Client: The target is a flavodoxin-like domain-containing protein from Thermodesulfobacteriota: MDLYYFSYTGTSKEIALALARRFNAIPKEIKTYSFPYSFWLLLSFIPGFEIRANFEPPQSPYGVLVFPKWTFNCPPVTYFLKKISFEKLILIITYGGWREIPYGEYYKKLASKNCKEVEVIYIKRKLWERKKELSLLEIERNIKEVLNQFK

The starting antibody Fv, numbered sequentially along each chain, is: VH: QVQLVQSGAEVKKPGSSVKVSCKASGGTSDKYYISWVRQAPGQGLEYLGEVYMKRGNSNYNKKFKGRVTITADKSTSTAYMELSSLRSEDTAVYYCAREDYENFNPASAFEYWGQGTMVTVSS VL: DVVMTQSPLSLPVTLGQPASISCRSSQSLLLLQLFFRLNWFQQRPGQSPRRLIYKVTTRDSGVPDRFSGSGSGTDFTLKISRVEAEDVGVYYCMQYLHGPPTFGQGTKLEIK

A model of the two together, with the target as the first chain:
């Protein structure tokens, strides 16, 4: 499986690195411009807006992508999801605690244009910070369940 | 035309609970929020929380977390707000308001309001 | 939470004269006015709140053009070019950028 992440504050990166160790995978960073926080905040209010990003090409029909919930849009992830395809993709969305479900519905719909099957997992940042090992085991179990259906 | 119709006025004793309903009609989408706002006599507006009618998940103002429960019945397009452990300072008019969340359109934020439900807490 | 502070809290005005209500946010929301999670509401005596303006400047349908909104940075203003008797009530600003929505304290507009 390909394991991708985009992270600004570090939570999505931390989760991706932990999963990379559990699955013996090489984590693939989605890299983009070093814009200040206020500029990213502005762009996060524009649904569908893309910001160019660089990333290693996929090498597997199965993908996992870890990225944060921003207000309405994470532009480098929007760019990424429009450029790649998978047979099965698992989106892992890290969030602070506000309106994560509509955000995930948006990205599931976007990714489904290029991916045959898309699943979404939501991870609250405060829960991850307090109970990392339990959260990681639950994420790992969900990934294995989804991927084991394909062998 | 979207309309929000709330349940009638209630008189409650301290320590009890109240459950106010808000029925939405006239819309064509299930992708909307019902938010709850209260106004104590002679006071301003205070946000309590919201429910996403499509999925039934709720968000709360942390000030009220633990005492307020906001739920949805999608089959009847009705949202409920329950406030427990009532105190005299919970005496207020309770409003529901609607926000359509389809296509992230900000034009719908608190566009439609219910008529209000007076809740009086007295011994 | 973002705190919204209105000024004045009480605004007596002579019929036909202009009125101006200010609203200030506790956080620098320099980008807020562009994407505009600031609304103005009117509450007439005994009624539910009614939205007048959304996205800082956009009037709702049926709102007279004597009402206008503006804002920059942390400062936002509702103006009434010529106050009419039907304008009596309490006016609230509301931010809706992050976390829970928050309202200003309200400005009570009265006719002198």
């Amino acid at each position: 499986m390909d394991l991708y992440y985009f992270s600004y504050t570090g939570t999505s990166k931390e989760i991706a690195l932990a999963l990379a160790r559990r699955f013996n995978a090489i984590p693939k960073e989605i890299k983009t411009y070093s814009f200040p926080y206020s500029f990213w905040l502005l762009l996060s209010f524009i649904p569908g807006f893309e910001i160019r990003a660089n990333f290693e090409p996929p090498q597997s029909p199965y993908g996992v992508l870890v990225f944060p919930k921003w207000t309405f849009n994470c532009p480098p992830v929007t760019y990424f999801l429009k450029k790649i395809s998978f047979e099965k993709l698992i989106l892992i969305i890290t969030y602070g605690g506000w309106r994560e479900i509509p955000y995930g519905e948006y990205y599931k719909k976007l990714a489904s244009k290029n991916c045959k099957e898309v699943e979404v997992i939501y991870i609250k940042r405060k829960l991850w910070e307090r109970k990392k090992e339990l959260s990681l085991l639950e994420i790992e179990r969900n990934i294995k369940e989804v991927l084991n259906q394909f062998k | 035309q979207v309309q929000l119709v709330q349940s009638g006025a209630e008189v409650k004793k301290p320590g009890s609970s109240v459950k106010v309903s808000c029925k939405a009609s006239g819309g064509t989408s299930d992708k909307y929020y019902i938010s709850w706002v209260r106004q104590a006599p002679g006071q301003g507006l205070e946000y309590l929380g919201e429910v996403y009618m499509k999925r039934g998940n709720s968000n709360y103002n942390k000030k009220f977390k633990g005492r307020v429960t906001i739920t949805a019945d999608k089959s009847t397009s009705t949202a409920y707000m329950e406030l427990s452990s009532l105190r005299s300072e919970d005496t207020a008019v309770y409003y529901c308001a609607r926000e359509d969340y389809e296509n992230f359109n900000p034009a719908s934020a608190f566009e439609y309001w219910g008529q209000g439900t007076m809740v009086t807490v007295s011994s | 939470d973002v705190v919204m502070t209105q000024s004045p809290l009480s605004l007596p005005v002579t019929l036909g004269q202009p009125a101006s209500i200010s609203c200030r946010s506790s956080q620098s929301l320099l980008l807020l006015q562009l994407f505009f999670r600031l609304n103005w509401f009117q509450q007439r005596p005994g009624q539910s709140p009614r939205r007048l303006i959304y996205k800082v400047t956009t009037r709702d349908s049926g709102v007279p053009d004597r009402f206008s909104g503006s804002g920059s940075g942390t400062d936002f203003t509702l103006k009434i070019s010529r106050v009419e008797a039907e304008d009596v009530g309490v006016y609230y600003c509301m931010q809706y950028l992050h976390g829970p929505p928050t309202f200003g304290q309200g400005t009570k507009l009265e006719i002198k």

Consultant: All structures and binding effects discussed here are computed predictions, not measurements.

Client: Does light-chain P100Y strengthen or weaken the complex with the target?

Consultant: It is predicted to weaken it. In the starting design, our template, Pro100 of CDR-L3 rests against target Trp98. Tyrosine may be too bulky there, though the variant has no reliable pose to confirm that.

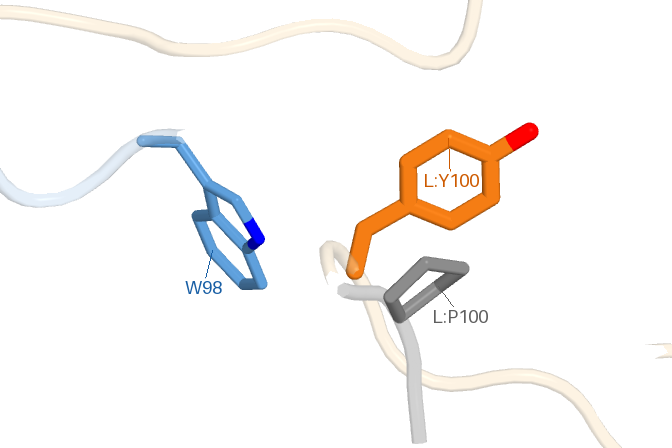
Light-chain P100Y beside target Trp98, with the old side chain gray, the new one orange and the target blue. Each close-up shows one of several predicted models, with close polar atoms joined by dashes; the text follows the consensus of the predictions, so the two can differ.

Client: Is heavy-chain E50M favourable or unfavourable for binding?

Consultant: Strongly unfavourable, by prediction. Glu50 in CDR-H2 lies against target Trp98 and forms a salt bridge with target Arg99. Methionine's placement is uncertain, but it cannot supply that negative charge, which probably explains the loss.

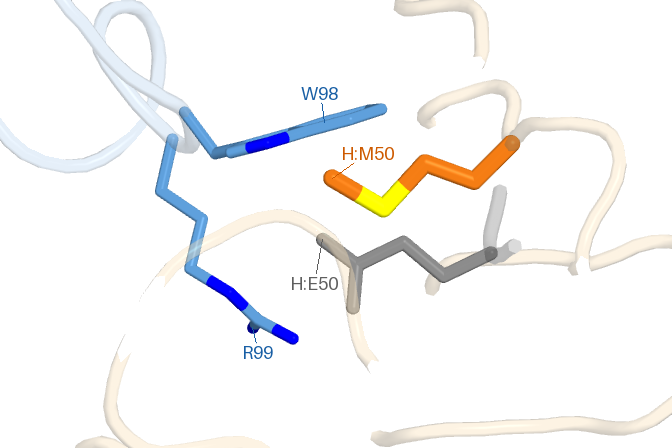
Heavy-chain E50M with target Trp98 and Arg99.

Client: Would the heavy-chain Y33T/Y52G/N59R variant bind better or worse than the template?

Consultant: Far worse, as modelled. In the template, CDR-H1 Tyr33 meets target Arg99 and Pro102. In CDR-H2, Tyr52 touches target Pro102 and hydrogen-bonds to Glu105, while Asn59 contacts target Trp98. The new arrangement is unclear. Removing two rings and adding positive charge near target Arg99 could each hurt.

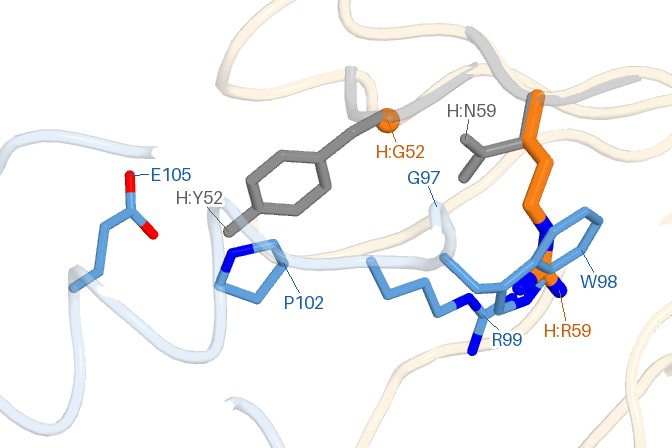
Heavy-chain Y52G/N59R laid onto the template's pose, with target Trp98, Arg99, Pro102 and Glu105.

Client: Does heavy-chain Y33F/N59D with light-chain L97D reduce affinity?

Consultant: Yes, predicted affinity decreases. Heavy-chain Tyr33 loses its hydroxyl, and aspartates replace heavy-chain Asn59, beside target Trp98, and CDR-L3 Leu97, against target Phe45. Burying charges against aromatic rings is plausibly costly, but no dependable pose emerges and the effects cannot be separated.

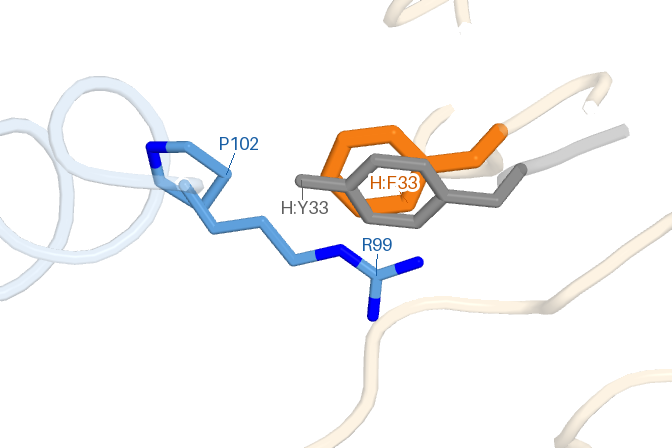
Heavy-chain Y33F with target Arg99 and Pro102.

Client: In which direction does heavy-chain K54Y with light-chain R37F/G99W push binding?

Consultant: Downward, in the prediction. The template's CDR-H2 Lys54 forms a salt bridge with target Glu105, CDR-L1 Arg37 leans on target Phe72, and CDR-L3 Gly99 grazes target Trp98. The variant's contacts are unresolved, so the lost charge pair and crowding by tryptophan are only candidate causes.

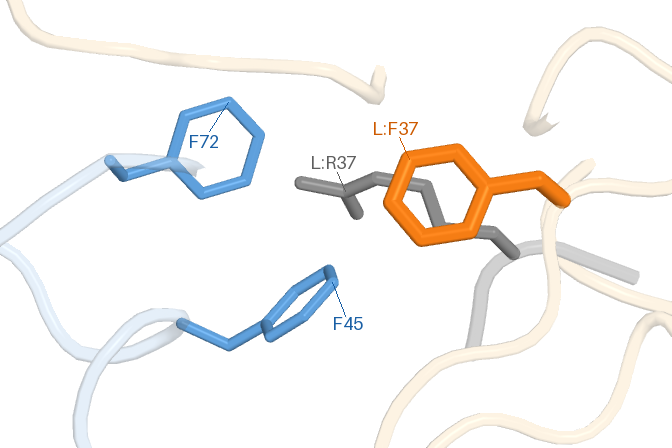
Light-chain R37F with target Phe45 and Phe72.

Client: Does heavy-chain Y101D strengthen or weaken the complex?

Consultant: It weakens the modelled complex. Tyr101 in CDR-H3 sits against target Phe72 and Pro102. Aspartate cannot be placed with confidence, but a short, charged side chain seems a poor match for those nonpolar surfaces.

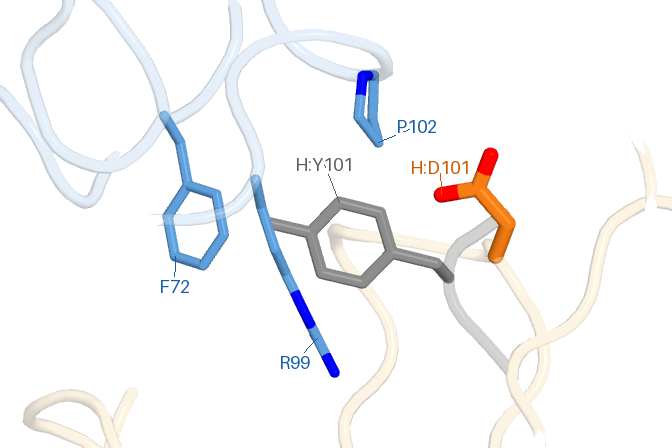
Heavy-chain Y101D with target Phe72, Arg99 and Pro102.

Client: Is heavy-chain Y33H/E99A/Y101F favourable or unfavourable?

Consultant: It is predicted to be very unfavourable. Alanine removes the salt bridge between CDR-H3 Glu99 and target Arg99, while two tyrosines touching target Pro102 also change. The missing charge is a reasonable suspect, but the trial neither isolates it nor yields a trustworthy structure.

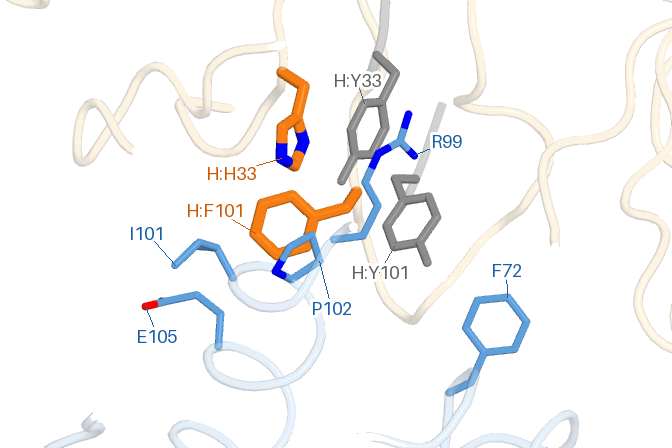
Heavy-chain Y33H/Y101F with target Phe72, Arg99, Ile101, Pro102 and Glu105.

Client: Would heavy-chain Y101F with light-chain F35R/F36L bind better or worse than the template?

Consultant: Much worse, according to the prediction. CDR-L1 Phe35 covers a hydrophobic patch of target Leu42, Phe45 and Ile46, whereas its neighbour Phe36 makes no lasting contact. Arginine probably suits that patch badly, although the new geometry is uncertain and the other replacements may contribute.

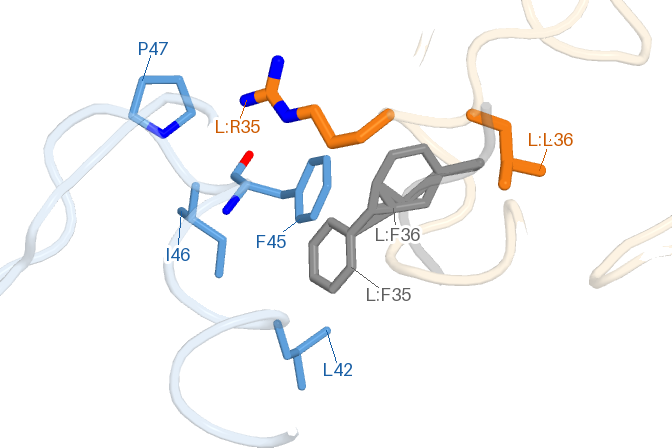
Light-chain F35R/F36L with target Leu42, Phe45, Ile46 and Pro47.

Client: Does heavy-chain E99Q reduce affinity?

Consultant: Yes, computed affinity falls. Glutamine keeps roughly the shape of Glu99 but lacks the charge for its salt bridge with target Arg99. Even without a settled pose, that suggests the charge itself matters.

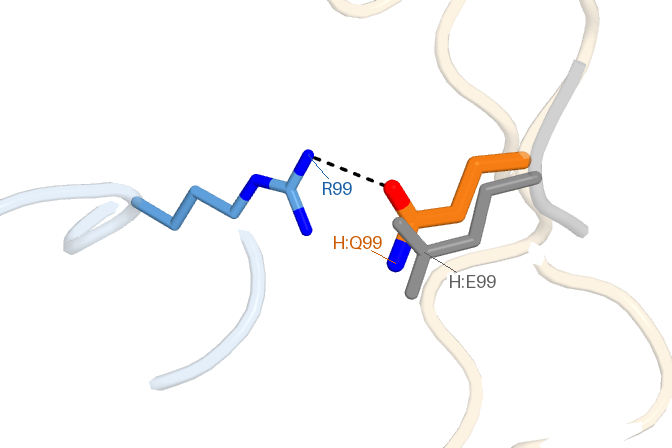
Heavy-chain E99Q with target Arg99.

Client: In which direction does light-chain L34V push binding?

Consultant: Nowhere much; predicted binding stays about level, and the template is unchanged. Leu34 in CDR-L1 only brushes target Leu42, and valine makes no consistent contact, so little seems to be at stake. Light-chain Pro101 gains a contact with target Trp98, without evident benefit.

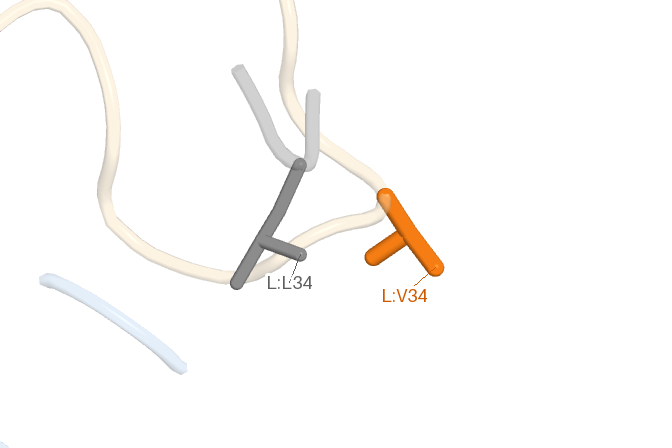
Light-chain L34V, with the old binder laid onto the new pose.

Client: Does heavy-chain N59W strengthen or weaken the complex?

Consultant: It is expected to weaken it. Asn59 already fits against target Trp98. Tryptophan could in principle stack there, but no convincing pose appears, and there may be too little room for it.

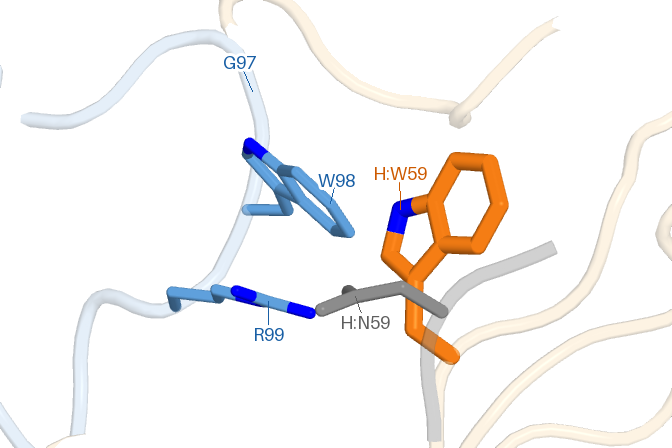
Heavy-chain N59W with target Gly97, Trp98 and Arg99.

Client: Is light-chain Q33A favourable or unfavourable?

Consultant: Favourable, as predicted, and this variant becomes the template. Neither glutamine nor alanine at this CDR-L1 position holds a contact with the target. Light-chain Pro101 comes against target Trp98, but it also does so in the neutral L34V trial, so the contacts do not explain the gain.

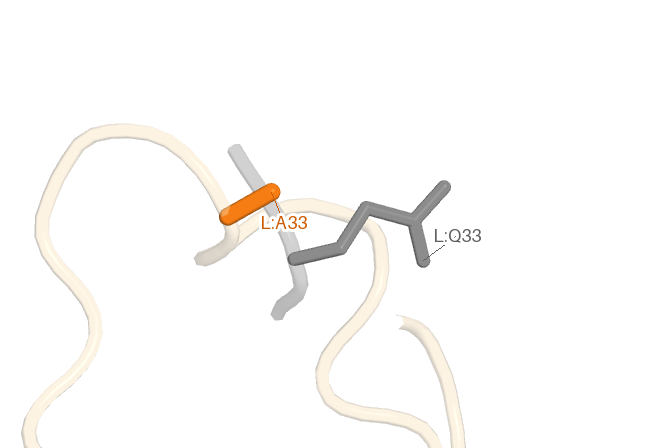
Light-chain Q33A, with no target residue near enough to draw.

Client: Would heavy-chain F104G/S108G with light-chain L30P bind better or worse than the template?

Consultant: Far better, in the prediction, and all three join Q33A in the template. CDR-H3 Phe104 lies against target Pro47 and Phe72, which glycine only skims. However, neighbouring heavy-chain Asn103 now hydrogen-bonds to the backbone of target Phe72 and nestles against that residue and Tyr106. The light-chain Pro101 contact with target Trp98 disappears.

Heavy-chain position 108 and light-chain position 30 have no persistent target contact before or after. The glycines may let CDR-H3 bend to bring Asn103 in, and proline may stiffen CDR-L1, but no single replacement can take the credit.

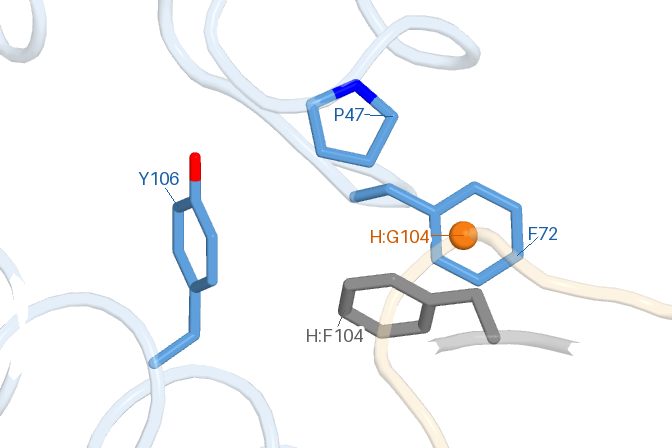
Heavy-chain F104G with target Pro47, Phe72 and Tyr106.

Client: Does light-chain F35R on its own reduce affinity?

Consultant: Yes, predicted affinity drops sharply. Phe35 spans target Leu42, Phe45 and Ile46, while arginine keeps only a glancing touch on Phe45. With the replacement now isolated, the likely lesson is that this patch needs a hydrophobic partner.

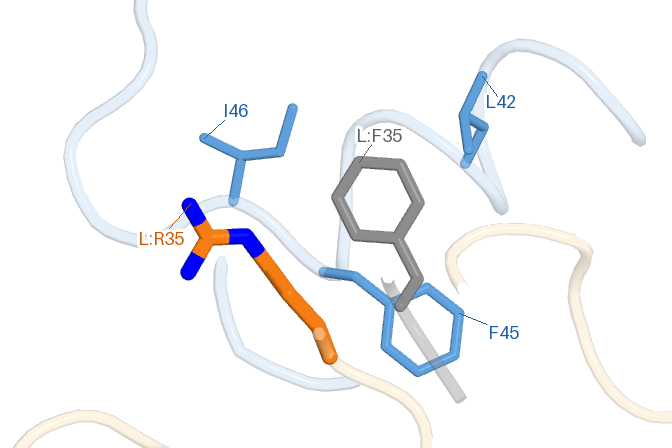
Light-chain F35R with target Leu42, Phe45 and Ile46.

Client: In which direction does heavy-chain Y101F with light-chain Y96N/G99F push binding?

Consultant: Downward, as modelled. In this template heavy-chain Tyr101 meets target Arg99 and Pro102, and phenylalanine does likewise. Two CDR-L3 positions without regular contacts now reach the target: Asn96 grazes target Trp98 and Arg99, and Phe99 presses on Trp98.

The pose shifts, bringing heavy-chain Asn105 onto target Phe72 and light-chain Leu32 and Phe36 onto target Phe45. Meanwhile, heavy-chain Tyr47 and Asn59 leave target Trp98, and heavy-chain Asn103 loses its hydrogen bond. Those losses seem to outweigh the gains.

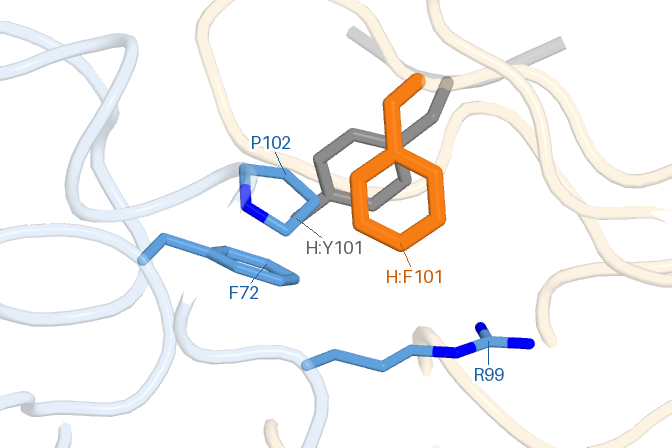
Heavy-chain Y101F with target Phe72, Arg99 and Pro102.

Client: Does light-chain L29Y/F36L/G99F strengthen or weaken the complex?

Consultant: It weakens it, by prediction. CDR-L1 positions 29 and 36 make no stable target contact before or after. Light-chain Phe99 again reaches target Trp98, and heavy-chain Tyr47 and Asn59 again lose it, although heavy-chain Tyr101 gains target Phe72. The repetition suggests that the new ring displaces better partners, but G99F is never tested alone.

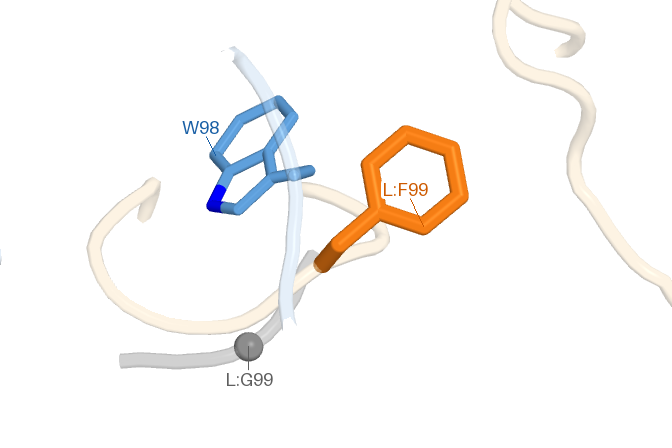
Light-chain G99F with target Trp98.

Client: Which design is best overall?

Consultant: The one carrying heavy-chain F104G/S108G and light-chain L30P/Q33A. It is predicted to bind far better than the start, with a confidently modelled interface.

Its sequence is: VH: QVQLVQSGAEVKKPGSSVKVSCKASGGTSDKYYISWVRQAPGQGLEYLGEVYMKRGNSNYNKKFKGRVTITADKSTSTAYMELSSLRSEDTAVYYCAREDYENGNPAGAFEYWGQGTMVTVSS VL: DVVMTQSPLSLPVTLGQPASISCRSSQSLPLLALFFRLNWFQQRPGQSPRRLIYKVTTRDSGVPDRFSGSGSGTDFTLKISRVEAEDVGVYYCMQYLHGPPTFGQGTKLEIK

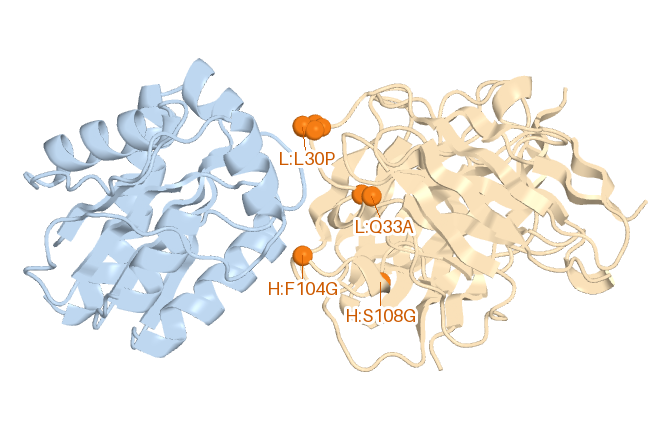
The whole final complex, with the target pale blue, the binder pale orange and side chains that differ from the start as orange spheres.

Client: What does this target want from a binder?

Consultant: The predictions favour matched charges surrounded by aromatic packing. Acidic heavy-chain Glu50 and Glu99 pair with target Arg99, and replacing either with a neutral residue is unfavourable. Basic heavy-chain Lys54 and Arg55 pair with target Glu105, though neither is tested alone. The rings of heavy-chain Tyr33, Tyr52 and Tyr101 gather around target Pro102, while heavy-chain Asn59 and framework Tyr47 flank target Trp98.

They also favour hydrophobic side chains at light-chain positions 35 and 97 for the patch around target Phe45, and a CDR-H3 that lets polar Asn103 reach the backbone of target Phe72, possibly helped by nearby glycines. They argue against placing charges on the nonpolar surfaces, as at light-chain 35 or heavy-chain 101, and against adding large rings around target Trp98 at heavy-chain 59, light-chain 100 and probably light-chain 99.